The target is hemerythrin from Nautiliaceae, possibly a single domain of the protein.

Target sequence: MELNQVAFEPMNEVHNREAEILEKLLQAIEHKEPLEEVYEEFVKDVENHFSFEQELMEKYNFFAKMPHKMEHDKILNELYELRNDLNNYEKMEKYFKEHFIPWLHNHIATMDTVTAGFFNMVGATTN

Starting minibinder: SKREELLENVKPYIALFPLIAERIIDYMEDGDGEENEEEIEEYIESMDEILKQIKKLLKMIKKQ

Here is the predicted structure of the unmutated complex.
Amino acid sequence: MELNQVAFEPMNEVHNREAEILEKLLQAIEHKEPLEEVYEEFVKDVENHFSFEQELMEKYNFFAKMPHKMEHDKILNELYELRNDLNNYEKMEKYFKEHFIPWLHNHIATMDTVTAGFFNMVGATTN
Amino acid sequence: SKREELLENVKPYIALFPLIAERIIDYMEDGDGEENEEEIEEYIESMDEILKQIKKLLKMIKKQ
Repeated sequence: MELNQVAFEPMNEVHNREAEILEKLLQAIEHKEPLEEVYEEFVKDVENHFSFEQELMEKYNFFAKMPHKMEHDKILNELYELRNDLNNYEKMEKYFKEHFIPWLHNHIATMDTVTAGFFNMVGATTN
Repeated sequence: SKREELLENVKPYIALFPLIAERIIDYMEDGDGEENEEEIEEYIESMDEILKQIKKLLKMIKKQ
């Protein structure tokens, strides 16, 4: 899976790692493998991804941090609800292919692009 | 050119407005509406901040 790159490289690293774990999850869904372990690995990755961006947005007082966080919260709540459906491979495949992946591409192309541009402009750094 | 770079930088900011507008509409249609007033106000305030940044960028473009 290829994702658009943004102007702040640490975000690209986090996005690329998430794409790798998502591919692993999609393979497990396609082959109808037990999902519990890989799904929790994916949820943890998404939580870390969102926390990384949100901590920087707070630290540097990004002007659109609130709508960005609200988008993240919506996705996380959907992922938490799906924990009830780990045996429903059709529902899982439909959610990720028809909703999550299109959302991720659009979120990176719009919200993350503005956020990364801001981080680059203010000279944001990570530890 | 610098002018063309600045114009390309404005496009993602403008693209945020449809996203925020869709969320405001969702909150207005979801549940009782009154429970979502704080969320709607927060999105509106974010639109104000984004508009301020667009105005700044357009001013810089005019100076180019």

Every structure and binding outcome here is a computational prediction, and none comes from an experiment.

Problem: What do the acidic swaps K11E/E49D, one on each binder helix, do to the starting design?

Solution: The design ranks better and becomes the parent. Position 11 has no steady target contact before or after, and position 49 still only grazes target Phe63. Elsewhere, binder Glu42 gains target Met70, while binder Pro12 and Tyr27 stop packing against target Thr113 and Met70, respectively. These shifts don't clearly explain the gain.

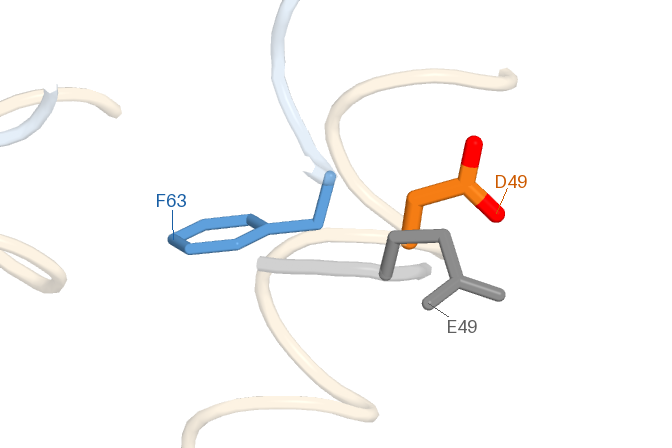
E49D beside target Phe63, with the old side chain in gray, the new one in orange and the target in blue. In every panel, a dashed line is a polar contact in that particular model; only those that persist from model to model count as bonds in the text.

Problem: What happens when Y13F removes a hydroxyl from the first helix?

Solution: The swap is predicted to be severely damaging. The parent's Tyr13 packs against target Phe63 and Val114, but with phenylalanine no reliable binding arrangement emerges. The hydroxyl seems to matter, although the contacts don't show why.

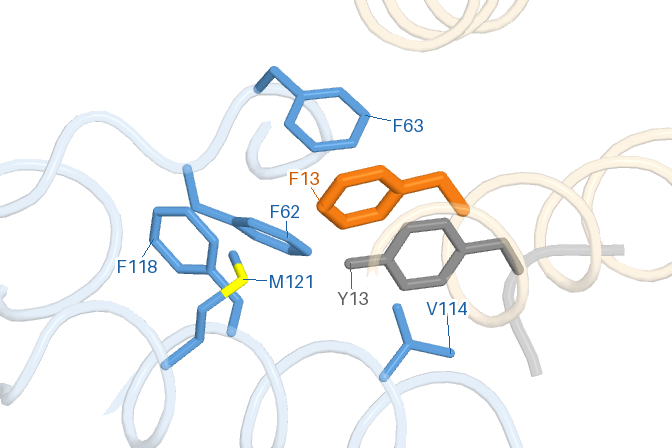
Y13F with target Phe62, Phe63, Val114, Phe118 and Met121.

Problem: How does the parent respond to L16V/E45N?

Solution: It ranks far worse, with no dependable model of the complex. Binder Leu16 had nestled against target Thr110, Met111 and Val114, whereas Glu45 only brushed target Met66. The shorter valine is the likelier culprit, though the swaps aren't separated.

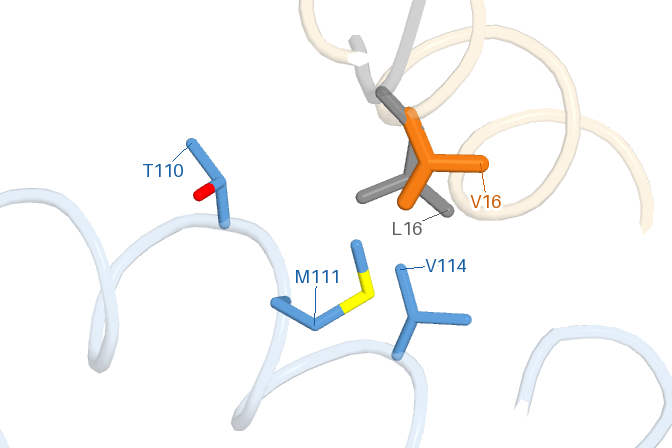
L16V with target Thr110, Met111 and Val114.

Problem: What comes of E39M, which trades a charge on the second helix for a nonpolar chain?

Solution: This design ranks worse. Both side chains lie against target Met70. Binder Pro12, Ala15 and Leu19 gain packing on target Thr113, Thr110 and Glu71, respectively, but binder Arg23 stops packing on target Glu71 and binder Glu42 loses target Met70. That rearrangement may be the cost.

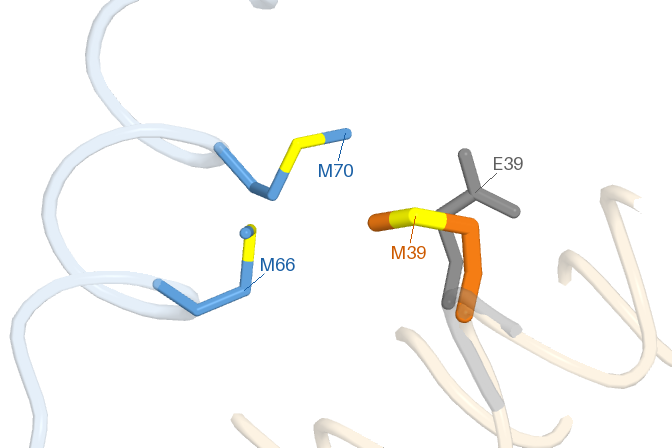
E39M near target Met66 and Met70, with the old binder overlaid on the new pose.

Problem: How do two uncharged replacements, E39Y/E42Q, fare?

Solution: The pair is predicted to be tolerated, ranking about level with the parent, which stays. Binder Tyr39 keeps the contact with target Met70, and Gln42 keeps target Met66 and Met70. Neither negative charge appears essential beside these methionines.

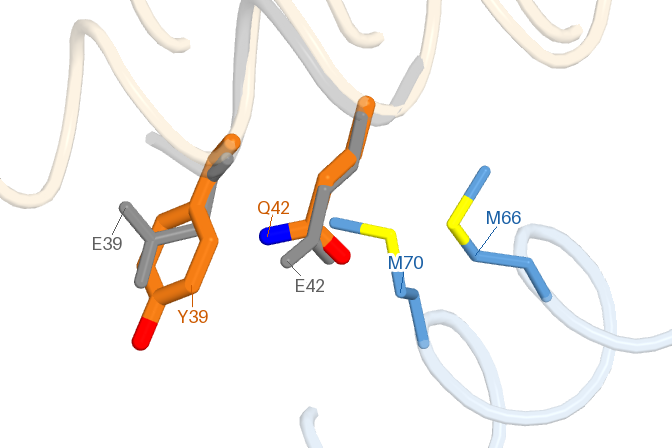
E39Y/E42Q with target Met66 and Met70.

Problem: What is the effect of L19F/E39M/I50T, spread over both helices?

Solution: The combination ranks far worse, and the binder cannot be placed with confidence. In the parent, Leu19 skims target Glu71, Asn106, Thr110 and Met111, Glu39 meets target Met70, and Ile50 rests on target Phe63 and Ala64. Polar threonine may suit that last patch poorly, but any of the swaps could contribute.

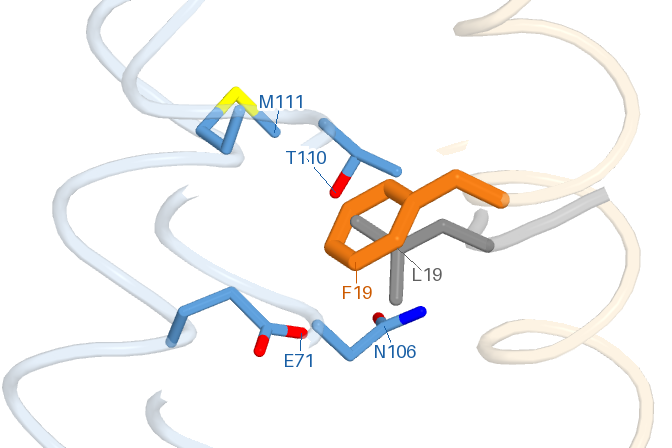
L19F with target Glu71, Asn106, Thr110 and Met111.

Problem: What does the charge reversal E37R do on the second helix?

Solution: It is predicted to be damaging. Neither glutamate nor arginine makes a lasting target contact here, so the interface contacts offer no explanation.

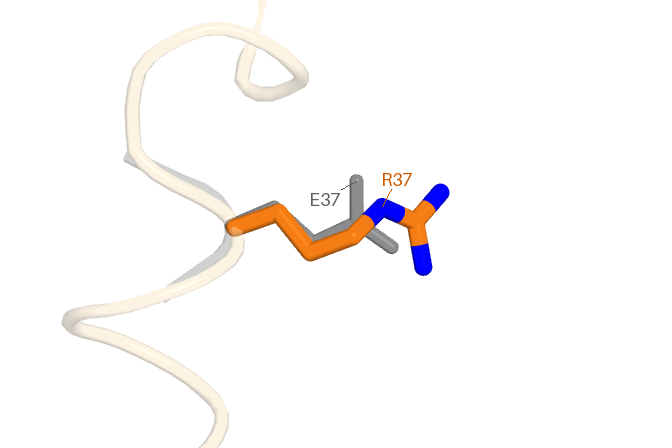
E37R, with no target residue near enough to draw.

Problem: Where does L16G/R23K/I50V leave the design?

Solution: It ranks far worse and yields no trustworthy complex. Glycine removes the side chain that covered target Thr110, Met111 and Val114, and it tends to destabilize helices. Lysine replaces the arginine that formed a salt bridge with target Glu71, and valine shortens the side chain facing target Phe63 and Ala64. All are plausible costs, and none is isolated.

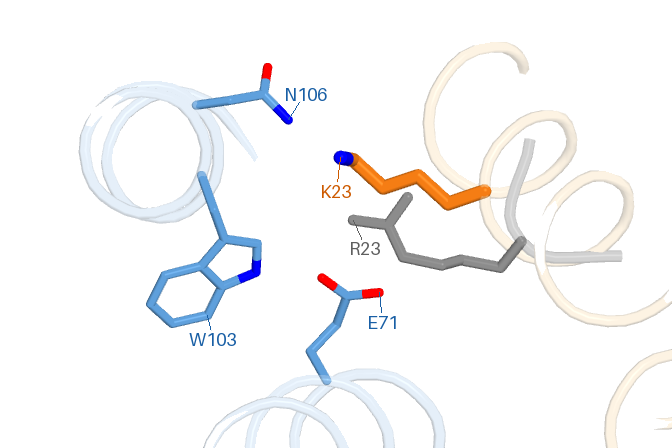
R23K with target Glu71, Trp103 and Asn106, the variant overlaid on the parent's pose.

Problem: How does S46A, a small change in the second helix, turn out?

Solution: The design ranks worse. Alanine sits against target Pro67 just as serine does, and it usually favors helices. The serine hydroxyl may contribute something, but the contacts don't reveal what.

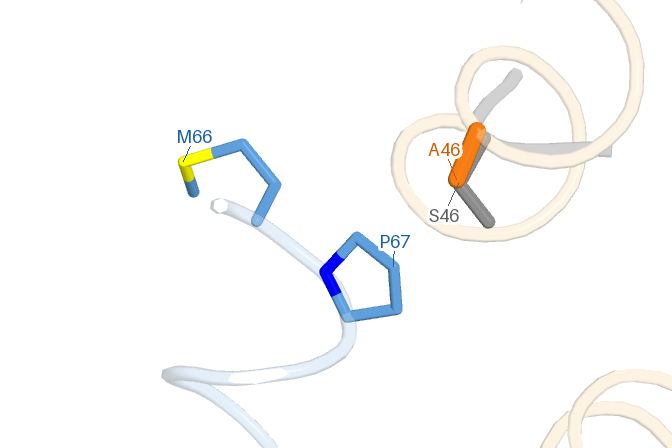
S46A beside target Met66 and Pro67.

Problem: What follows from N9K/P12E/L19F, all in the first helix?

Solution: The trio is predicted to be advantageous and becomes the new parent. Binder Phe19 packs on target Glu71 and Met111, which leucine only grazed. Glu12 settles against target Thr113, where proline had merely brushed target Val114. Lys9 stays peripheral, lightly touching target Gly117 as well as Met121. The larger ring may fill spare room, and losing proline may steady the helix, but the credit belongs to the set.

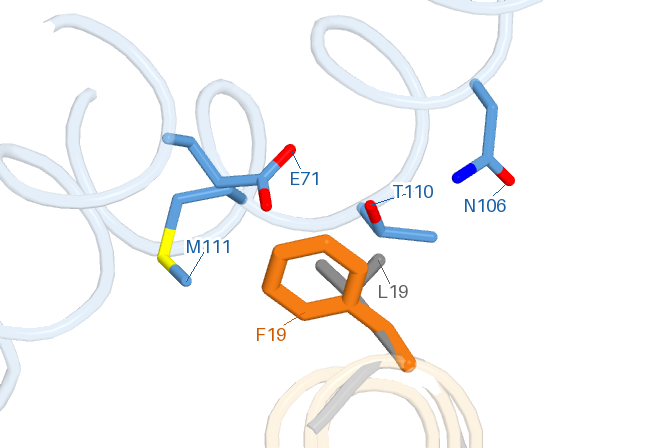
L19F among target Glu71, Asn106, Thr110 and Met111.

Problem: What does E39M do in this new parent?

Solution: This time it ranks better and is carried forward. Met39 still lies on target Met70, while binder Ile20 gains packing on target Pro67 and binder Tyr43 on target Met66. Since the same swap ranked worse earlier, its value appears to depend on how the rest of the binder sits.

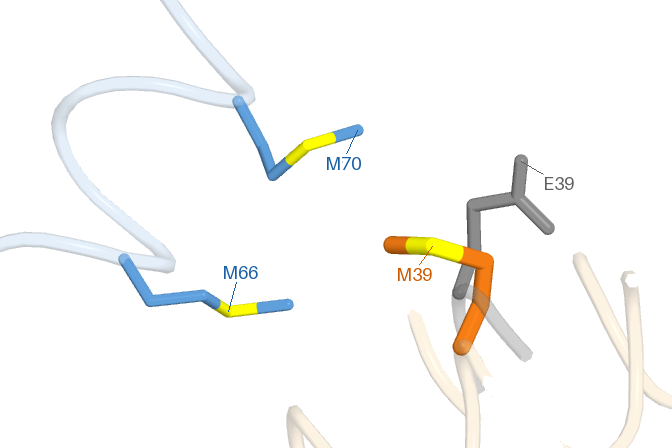
E39M alongside target Met66 and Met70.

Problem: How does L16W/R23K/Y43V, with one side chain enlarged and another trimmed, compare?

Solution: It ranks far worse. Binder Trp16 keeps target Met111 and Val114 and reaches Phe62, Ala64, Pro67 and His68, but loses Thr110. Lys23 retains the salt bridge to target Glu71 and touches target Met70, yet sits near the like charge of target Lys74. Val43 holds target Met66 but gives up Pro67 and Met70. Binder Glu12 also slips from target Thr113 to Val114, and binder Phe19 leaves target Glu71. The new contacts apparently cannot make up for the disrupted fit.

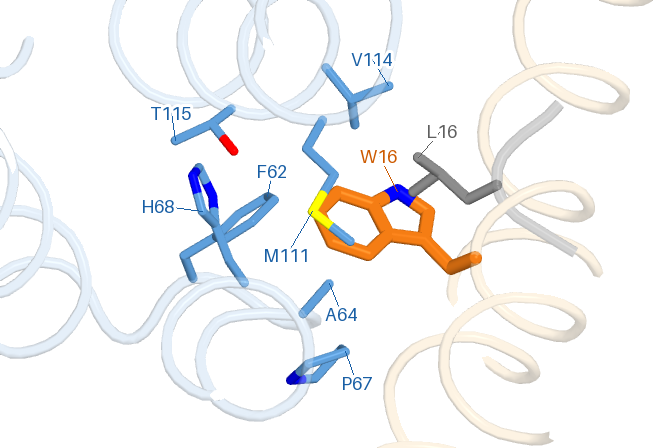
L16W with target Phe62, Ala64, Pro67, His68, Met111, Val114 and Thr115.

Problem: What if Y13V/I50Y moves a tyrosine from one helix to the other?

Solution: The exchange is predicted to be severely damaging. Binder Val13 keeps target Phe63 but no longer reaches Val114. Tyr50 adds target Pro67 to Phe63 and Ala64, while binder Leu16 loses target Thr110 and binder Tyr43 loses target Met66. The missing ring at 13, the extra bulk at 50, or both may unsettle the interface.

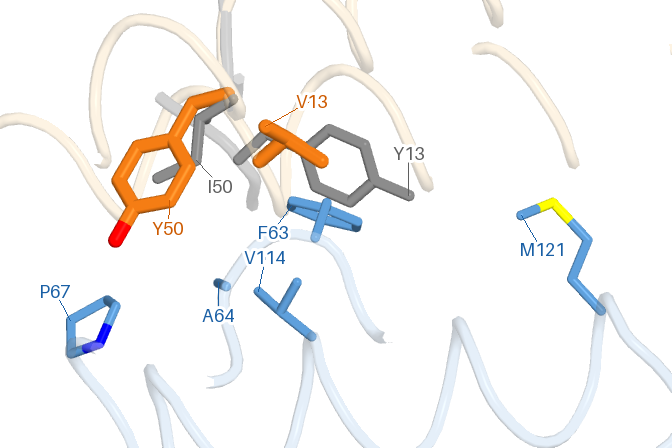
Y13V/I50Y with target Phe63, Ala64, Pro67, Val114 and Met121.

Problem: How does the first helix respond to E12I/Y13H/L16K?

Solution: The design ranks far worse, with no convincing placement on the target. In the parent, Glu12 packs on target Thr113, while Tyr13 and Leu16 both meet target Val114 in a largely nonpolar patch. A charged lysine and a more polar histidine probably fit that patch badly, though their separate effects are unknown.

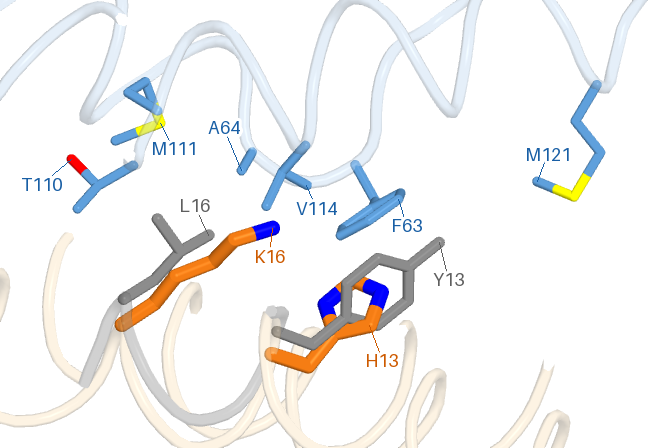
Y13H/L16K with target Phe63, Ala64, Thr110, Met111, Val114 and Met121, the variant overlaid on the parent's pose.

Problem: What results from S46A/I50T/L58A, all in the second helix?

Solution: A large predicted loss follows. Binder Ala46 stays on target Pro67, Thr50 keeps target Phe63 but loses Ala64, and position 58 has no steady target contact either way. Binder Leu16 and Ile20 also let go of target Thr110 and Pro67, respectively. A new hydrogen bond from binder Tyr43 to target Glu71 seems not to compensate.

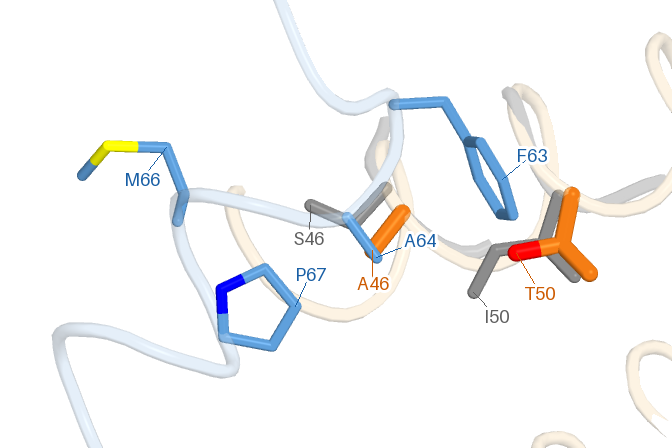
S46A/I50T with target Phe63, Ala64, Met66 and Pro67.

Problem: What does I50T do alone?

Solution: It ranks worse, though less dramatically than the triple swap. Binder Thr50 again keeps target Phe63 and loses Ala64, and binder Leu16 again leaves target Thr110. Isoleucine's longer, nonpolar side chain probably fills this spot better and helps seat the other helix. The steeper drop in the previous design suggests that S46A, L58A or both added harm.

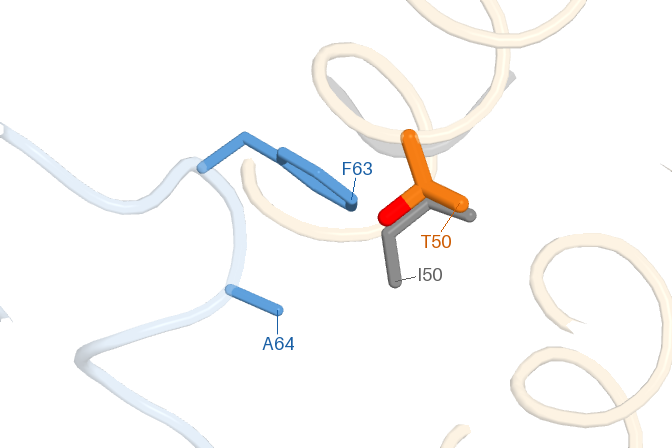
I50T beside target Phe63 and Ala64.

The best design carries N9K/K11E/P12E/L19F/E39M/E49D. It ranks far better than the start, and its interface is predicted with confidence.

Final sequence: SKREELLEKVEEYIALFPFIAERIIDYMEDGDGEENEEMIEEYIESMDDILKQIKKLLKMIKKQ

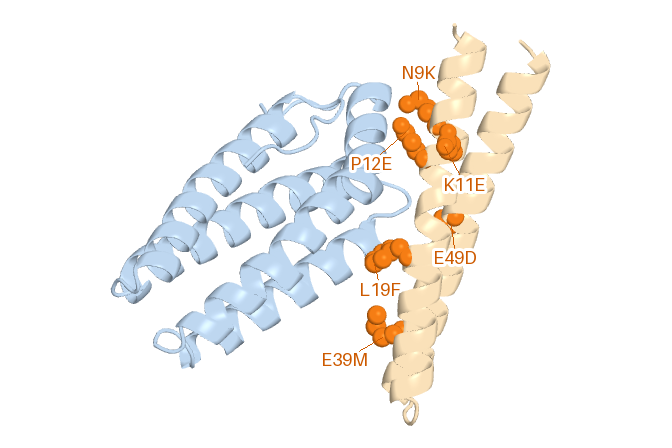
The final complex, with the target in pale blue, the binder in pale orange and side chains that differ from the start as orange spheres.

The predictions favor a binder that covers this target's largely nonpolar surface with closely fitted side chains. On the first helix, they favor tyrosine at 13 against target Phe63 and Val114, where even phenylalanine is strongly disfavored, and leucine at 16 against target Thr110, Met111 and Val114. Every design that changes Leu16 ranks far worse, though always with other swaps present. Binder Glu12 on target Thr113 and Phe19 on target Glu71 and Met111 are favored as part of a set with Lys9. Binder Ile20 meets target Pro67, and Arg23 supplies a positive charge for target Glu71.

On the second helix, the predictions favor isoleucine at 50 for target Phe63 and Ala64, and serine at 46 for target Pro67. Binder Tyr43 spans target Met66, Pro67 and Met70, with Glu42 on target Met66 and Gln53 on target Phe63. Positions 39 and 42 look more forgiving, and methionine at 39 helps only once the first helix has changed. The predictions argue against shrinking the central nonpolar side chains, making them polar, or adding bulk simply to touch more of the target. They also discourage treating positions outside the interface as free to change, as E37R shows.